The target is UPF0150 protein TM_1313, from bacteria.

Target sequence: MKNVRKIFTAIIEYDPEKKQYVGMVPDVPGVHTVGSSLEEVRRNLKEVLELVLEEAGDEINLQEFVALEMIEVET

Starting binder: SEAERIVKELVEKIRGAKTELEIAKIQVDFVEKQPESVIRLGVKAVHKEHGLEVMNMLIFFFIAKKRGQDVEAKIAPLLQ

The two are predicted to dock like this:
């Protein structure tokens, strides 16, 4: 059996008030996780994605990655 | 089979839930009480009957159990 490597974009942010990392995967609805370290969130996201793809991979519609940008605005 | 009965009960309990919190509590109870083989059947059934987002929540709790974490304690952070 040949494994197909799929690449997903994860967005991981730190909430300093709750002292936790929050991770999400934009291309997969409902996938997000929390953890006390960046390592924990990375590990959690990968394992969740692996199971989601095993069960429902044919329902996942990956878009072509173009850019991730931080945009500064004046308010 | 007993596994099939348990999984049907899970699906029906989720169908009766009114809130995301209720769904999370039902799933945590299921995950804490069942062996991995039954939980995997539950994942398939929840996917079929309740869709991707409900299945992904169950998968999150399943992974927490596999790591030996306090699964119920994961509800609040998950739902924020």
């Amino acid at each position: 059996m040949k494994n197909v490597r799929k690449i997903f974009t994860a967005i991981i942010e730190y909430d300093p008030e709750k002292k936790q990392y929050v991770g999400m995967v934009p291309d997969v609805p409902g996938v997000h996780t929390v953890g006390s370290s960046l390592e924990e969130v990375r590990r959690n996201l990968k394992e969740v994605l692996e199971l989601v793809l095993e069960e429902a991979g044919d329902e996942i519609n990956l878009q072509e990655f173009v850019a991730l940008e931080m945009i500064e605005v004046e308010t | 089979s007993e596994a099939e009965r348990i999984v049907k009960e899970l699906v029906e309990k989720i169908r009766g839930a009114k809130t995301e919190l209720e769904i999370a509590k039902i799933q945590v109870d299921f995950v804490e009480k069942q062996p991995e083989s039954v939980i995997r059947l539950g994942v398939k059934a929840v996917h079929k009957e309740h869709g991707l987002e409900v299945m992904n929540m169950l998968i999150f709790f399943f992974i927490a159990k596999k790591r030996g974490q306090d699964v119920e304690a994961k509800i609040a952070p998950l739902l924020q």

All structures and outcomes here are computed predictions, and real binding may differ.

The first design swapped Arg40Asp in the binder's third helix, and the modelled interface deteriorated. Arginine had only grazed the target's Leu51 and Glu54, yet with aspartate the binder could not be placed reliably. An acid near Glu54 may have been repelled, though such light contacts explain little.

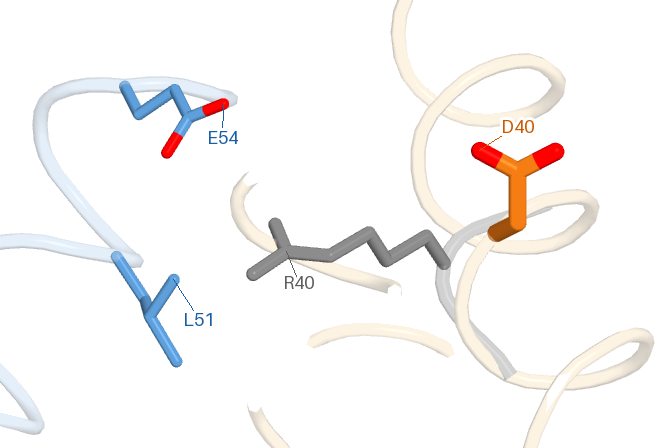
Binder swap Arg40Asp laid onto the parent's pose near target Leu51 and Glu54, with the old side chain gray, the new one orange and target residues blue. Here and below, any dashes link polar atoms that lie close in one sampled model; the discussion ignores those that don't recur across predictions.

Leu78Val, in the binder's C-terminal loop, left the modelled interface about the same. Leucine had rested against target His32, which the shorter valine hardly reached, and binder Leu52 lost contact with target Pro29. Neither loss seemed costly, but without a gain the starting binder remained the parent.

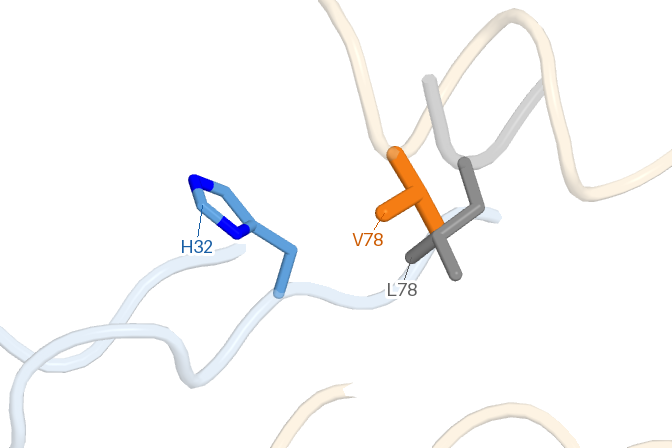
Binder swap Leu78Val beside target His32.

Thr19Ser, in another binder loop, made no appreciable difference. Neither side chain made lasting contact with the target, so removing a methyl group there had little to disturb.

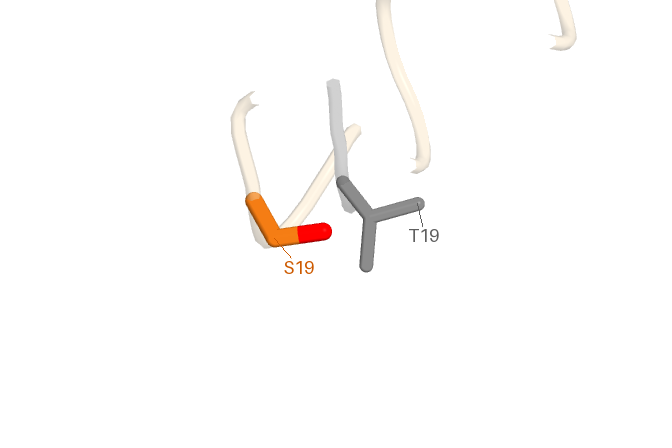
Binder swap Thr19Ser, with no target residue close enough to draw.

With Arg40Thr in helix 3, the modelled interface deteriorated. Arginine's faint contact with target Leu51 and Glu54 gave way to an uncertain binding mode. Threonine is neutral, so repulsion could not explain both swaps at this position. More likely, arginine's reach or positive charge helped near this acidic part of the target.

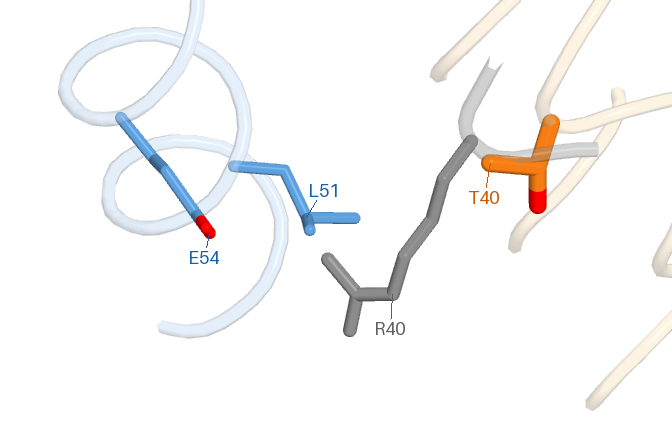
Binder swap Arg40Thr near target Leu51 and Glu54.

Ile59Trp, in binder helix 4, came out level with the parent and was not kept. Isoleucine had covered Val48, Leu51 and Val52, a hydrophobic patch on the target's helix, whereas tryptophan lay against Leu51 alone. Binder Met55 also lost target Val52, while binder Pro77 gained a backbone hydrogen bond to target Gln20, so losses and gains may have balanced.

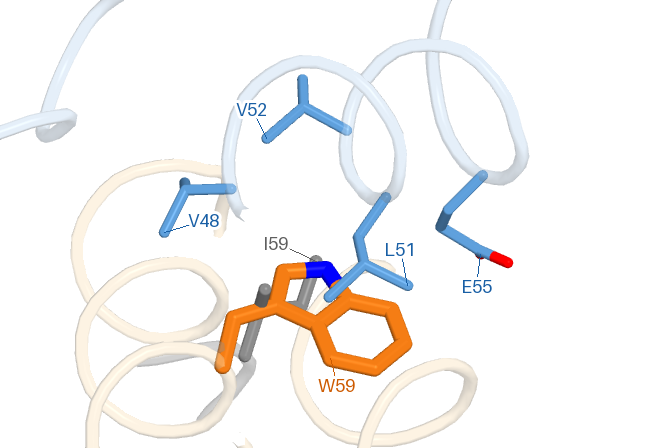
Binder swap Ile59Trp with target Val48, Leu51, Val52 and Glu55.

Further along helix 4, Lys66Leu made the modelled interface deteriorate. Lysine had formed a salt bridge with target Glu47, which leucine cannot do, and no dependable complex was predicted. That charge pair probably helped position the helix.

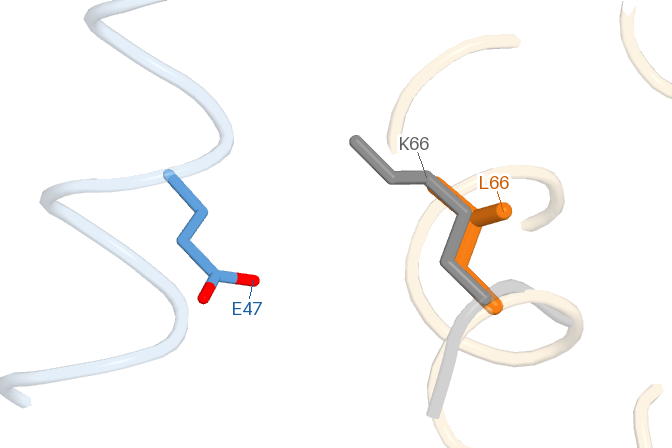
Binder swap Lys66Leu opposite target Glu47.

The modelled interface held steady after the loop swap Lys74Arg, and the parent stayed. Lysine's salt bridge to target Glu40 was traded for a hydrogen bond to Gln20 and packing against Val34, both on target strands. With small gains and losses along helix 4 as well, it looked like an even exchange.

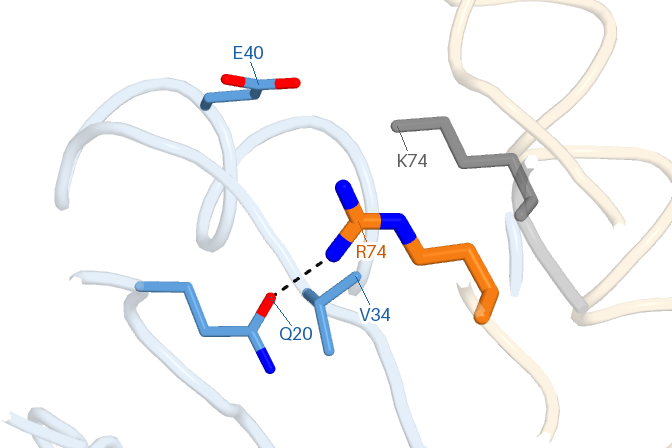
Binder swap Lys74Arg with target Gln20, Val34 and Glu40.

Lys44Ser, in helix 3, had essentially no effect and was left out. Lysine had leaned on target Glu55 and formed a salt bridge with it, and serine hydrogen-bonded to the same glutamate. A neutral polar partner was apparently enough.

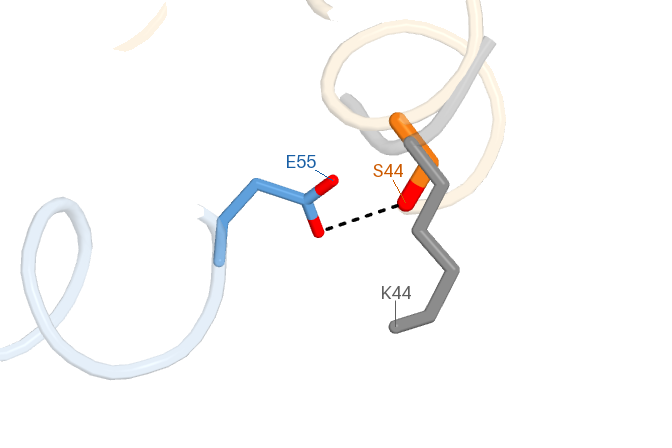
Binder swap Lys44Ser beside target Glu55.

The next design carried Ile59Ala, and its modelled interface deteriorated. Isoleucine had packed against target Val48, Leu51 and Val52, but the alanine variant found no convincing placement. Since tryptophan was tolerated, this position seemed to need hydrophobic bulk more than one exact shape.

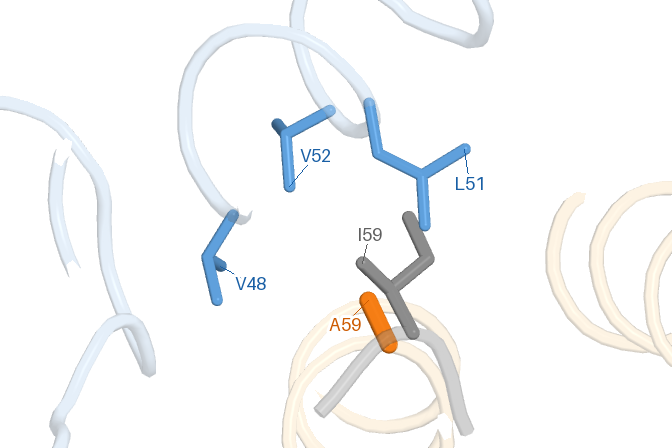
Binder swap Ile59Ala facing target Val48, Leu51 and Val52.

Glu53Trp, early in helix 4, led to a deterioration. Glutamate had sat against Pro29 in a target loop, and with tryptophan the docking became uncertain. Aromatic rings often stack well on proline, but this one may have been too large for the space.

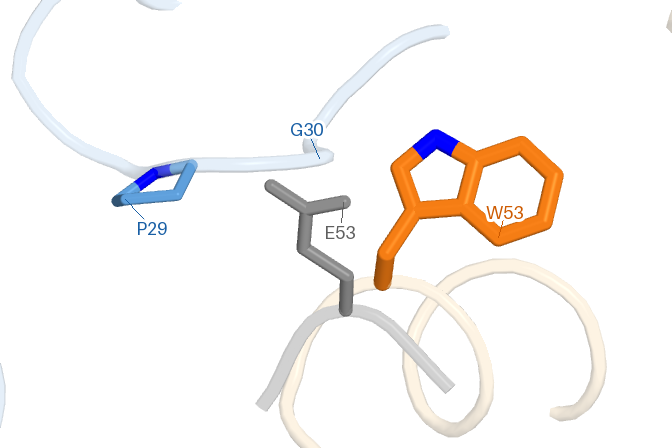
Binder swap Glu53Trp near target Pro29 and Gly30.

When helix 3 received His47Ser, the modelled interface deteriorated. Histidine had hydrogen-bonded to target Glu55 and Glu59 while packing against both and against Ala56. The variant's placement was too doubtful to read contacts from, but serine was presumably too short to span those residues.

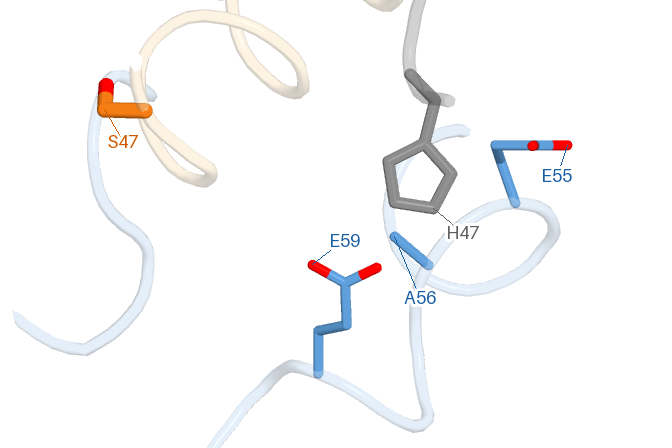
Binder swap His47Ser laid onto the parent's pose, with target Glu55, Ala56 and Glu59.

Ala76Pro, in the C-terminal loop, improved the modelled interface. Alanine had made no consistent contact, whereas proline settled against target His32. Elsewhere, binder Asn56 reached target Val52, binder Phe60 met target His32, and binder Gln69 hydrogen-bonded to target Asn44. In exchange, target Glu55 lost its packing with binder Lys44 and His47 and its hydrogen bond to the latter. Proline offers a nonpolar ring and restricts the backbone, and either could have helped. This design became the parent.

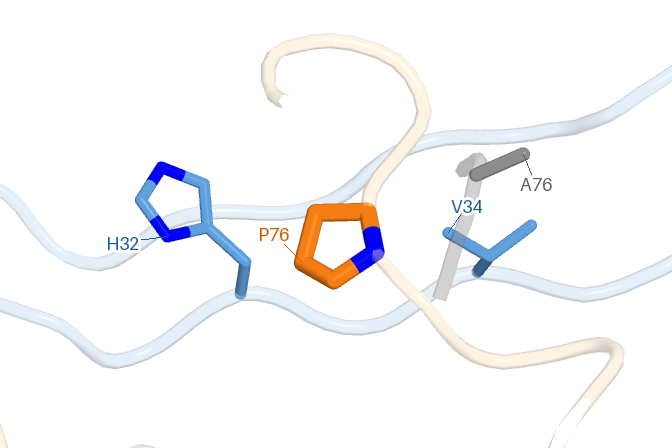
Binder swap Ala76Pro near target His32 and Val34, with the old binder laid onto the new pose.

On that background, Ile63Leu in helix 4 made the modelled interface deteriorate sharply. Isoleucine had nestled against target Glu47 and Val48, and leucine gave no trustworthy complex. The two are the same size, which points to shape: isoleucine branches at the beta carbon, and leucine one carbon further out.

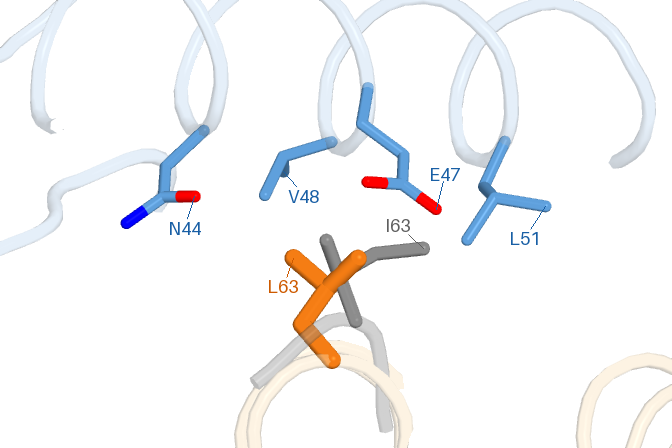
Binder swap Ile63Leu with target Asn44, Glu47, Val48 and Leu51.

Pairing Ile63Lys with Leu78Ile brought a large deterioration. In the parent, Ile63 lay on target Glu47 and Val48 and Leu78 only brushed target His32, while the variant had no well-defined position. A charge beside Val48 is the likelier culprit, particularly as valine had been tolerated at binder position 78, but the swaps were not tested separately.

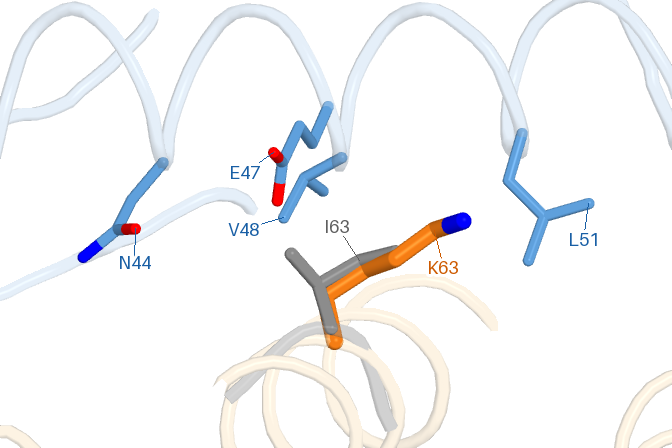
Binder swap Ile63Lys among target Asn44, Glu47, Val48 and Leu51.

Leu52Phe and Ile63Val went into helix 4 together, and the modelled interface improved. Leucine had touched target Pro29 and Ile60, whereas phenylalanine spread across target Val28, Pro29, Val52, Ala56 and Glu59. Valine kept isoleucine's contacts with target Glu47 and Val48 and added Asn44. The ring plausibly filled the space between the target's loop and helix while valine preserved beta branching, though neither can be credited alone. Both were carried forward.

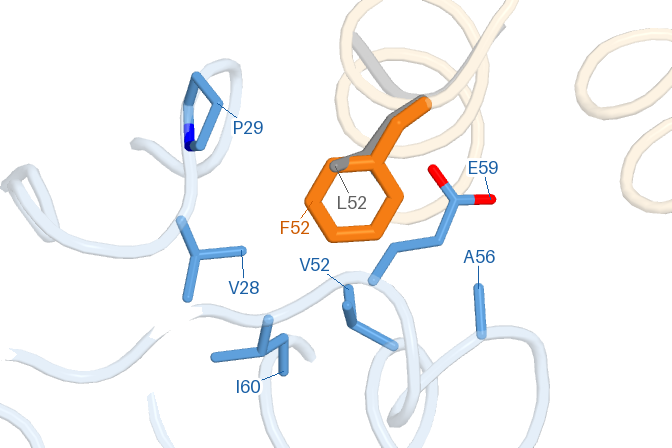
Binder swap Leu52Phe with target Val28, Pro29, Val52, Ala56, Glu59 and Ile60.

Adding Phe60Val, in the middle of helix 4, improved the modelled interface greatly. Phenylalanine had lain against target strand residues His32 and Thr33, and valine kept both while also meeting Val48 on the target's helix. Binder Phe52 gained target Ile60, and binder Pro77 moved from target Lys18 to Val34. Binder Glu53 lost target Gly30, and binder Arg67 lost its hydrogen bond to target Asn44. The smaller side chain may have let helix 4 seat more snugly, and this design took over as parent.

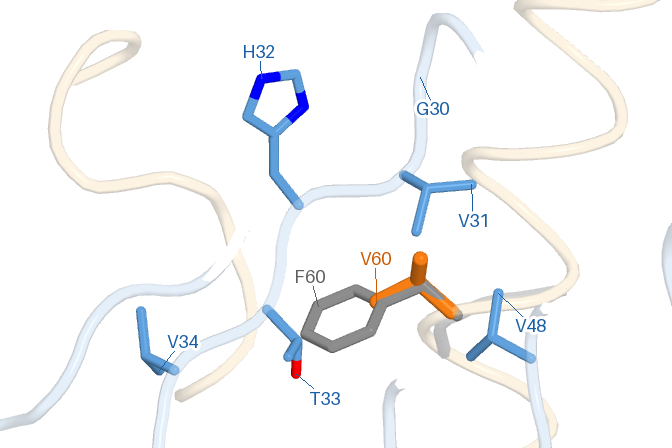
Binder swap Phe60Val with target Gly30 through Val34, and Val48.

With Val60His and Phe62Val combined in helix 4, the modelled interface deteriorated severely. Histidine still touched target His32 and Thr33, and even hydrogen-bonded to the His32 backbone, but it gave up Val48. Phe62 had covered target Leu51, whereas valine there made no stable contact. Among other shifts, binder Phe52 came away from target Pro29. Lost hydrophobic packing probably outweighed the added hydrogen bonding, though each swap's share is unknown, and neither was kept.

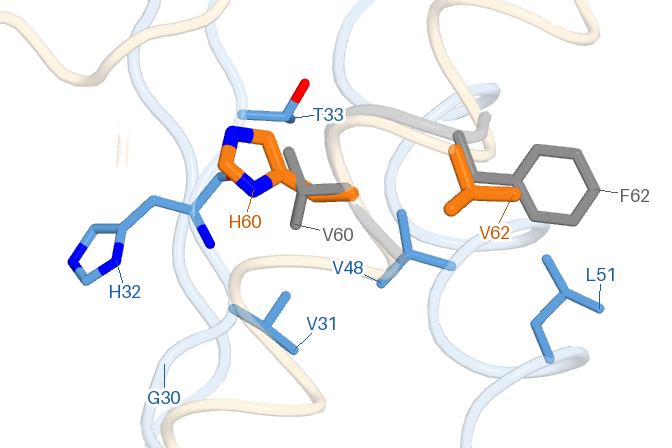
Binder swaps Val60His and Phe62Val with target Gly30 through Thr33, Val48 and Leu51.

The best design overall carried Leu52Phe, Phe60Val, Ile63Val and Ala76Pro. Its interface was predicted with confidence and was greatly improved over the start.

Final binder: SEAERIVKELVEKIRGAKTELEIAKIQVDFVEKQPESVIRLGVKAVHKEHGFEVMNMLIVFFVAKKRGQDVEAKIPPLLQ

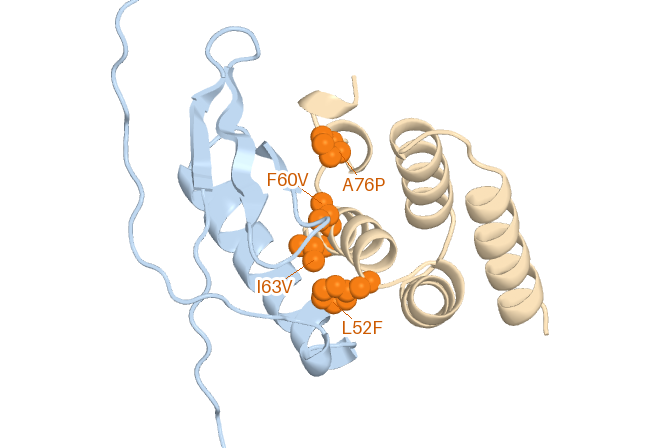
The whole final complex, with the target pale blue, the binder pale orange and the side chains that differ from the start as orange spheres.

Against this target, the predictions favored a binder helix laying closely fitted nonpolar side chains between the target's helix and its Val28 to Thr33 stretch. On the binder, that meant valine at 60, hydrophobic bulk at 59 and a beta-branched residue at 63. Phenylalanine at 52 and 62 also appeared to fit, although that evidence came from paired swaps. Around this core, they favored binder Pro76 against target His32, binder Lys66 paired with target Glu47, binder His47 reaching target Glu59, and arginine at binder position 40.

Binder positions 19, 44, 74 and 78 each tolerated the single swap tried there. The predictions argued against alanine at 59, leucine at 63 or 66, tryptophan at 53 and short side chains at 40 or 47, and less certainly against polar or charged residues at core positions 60 and 63.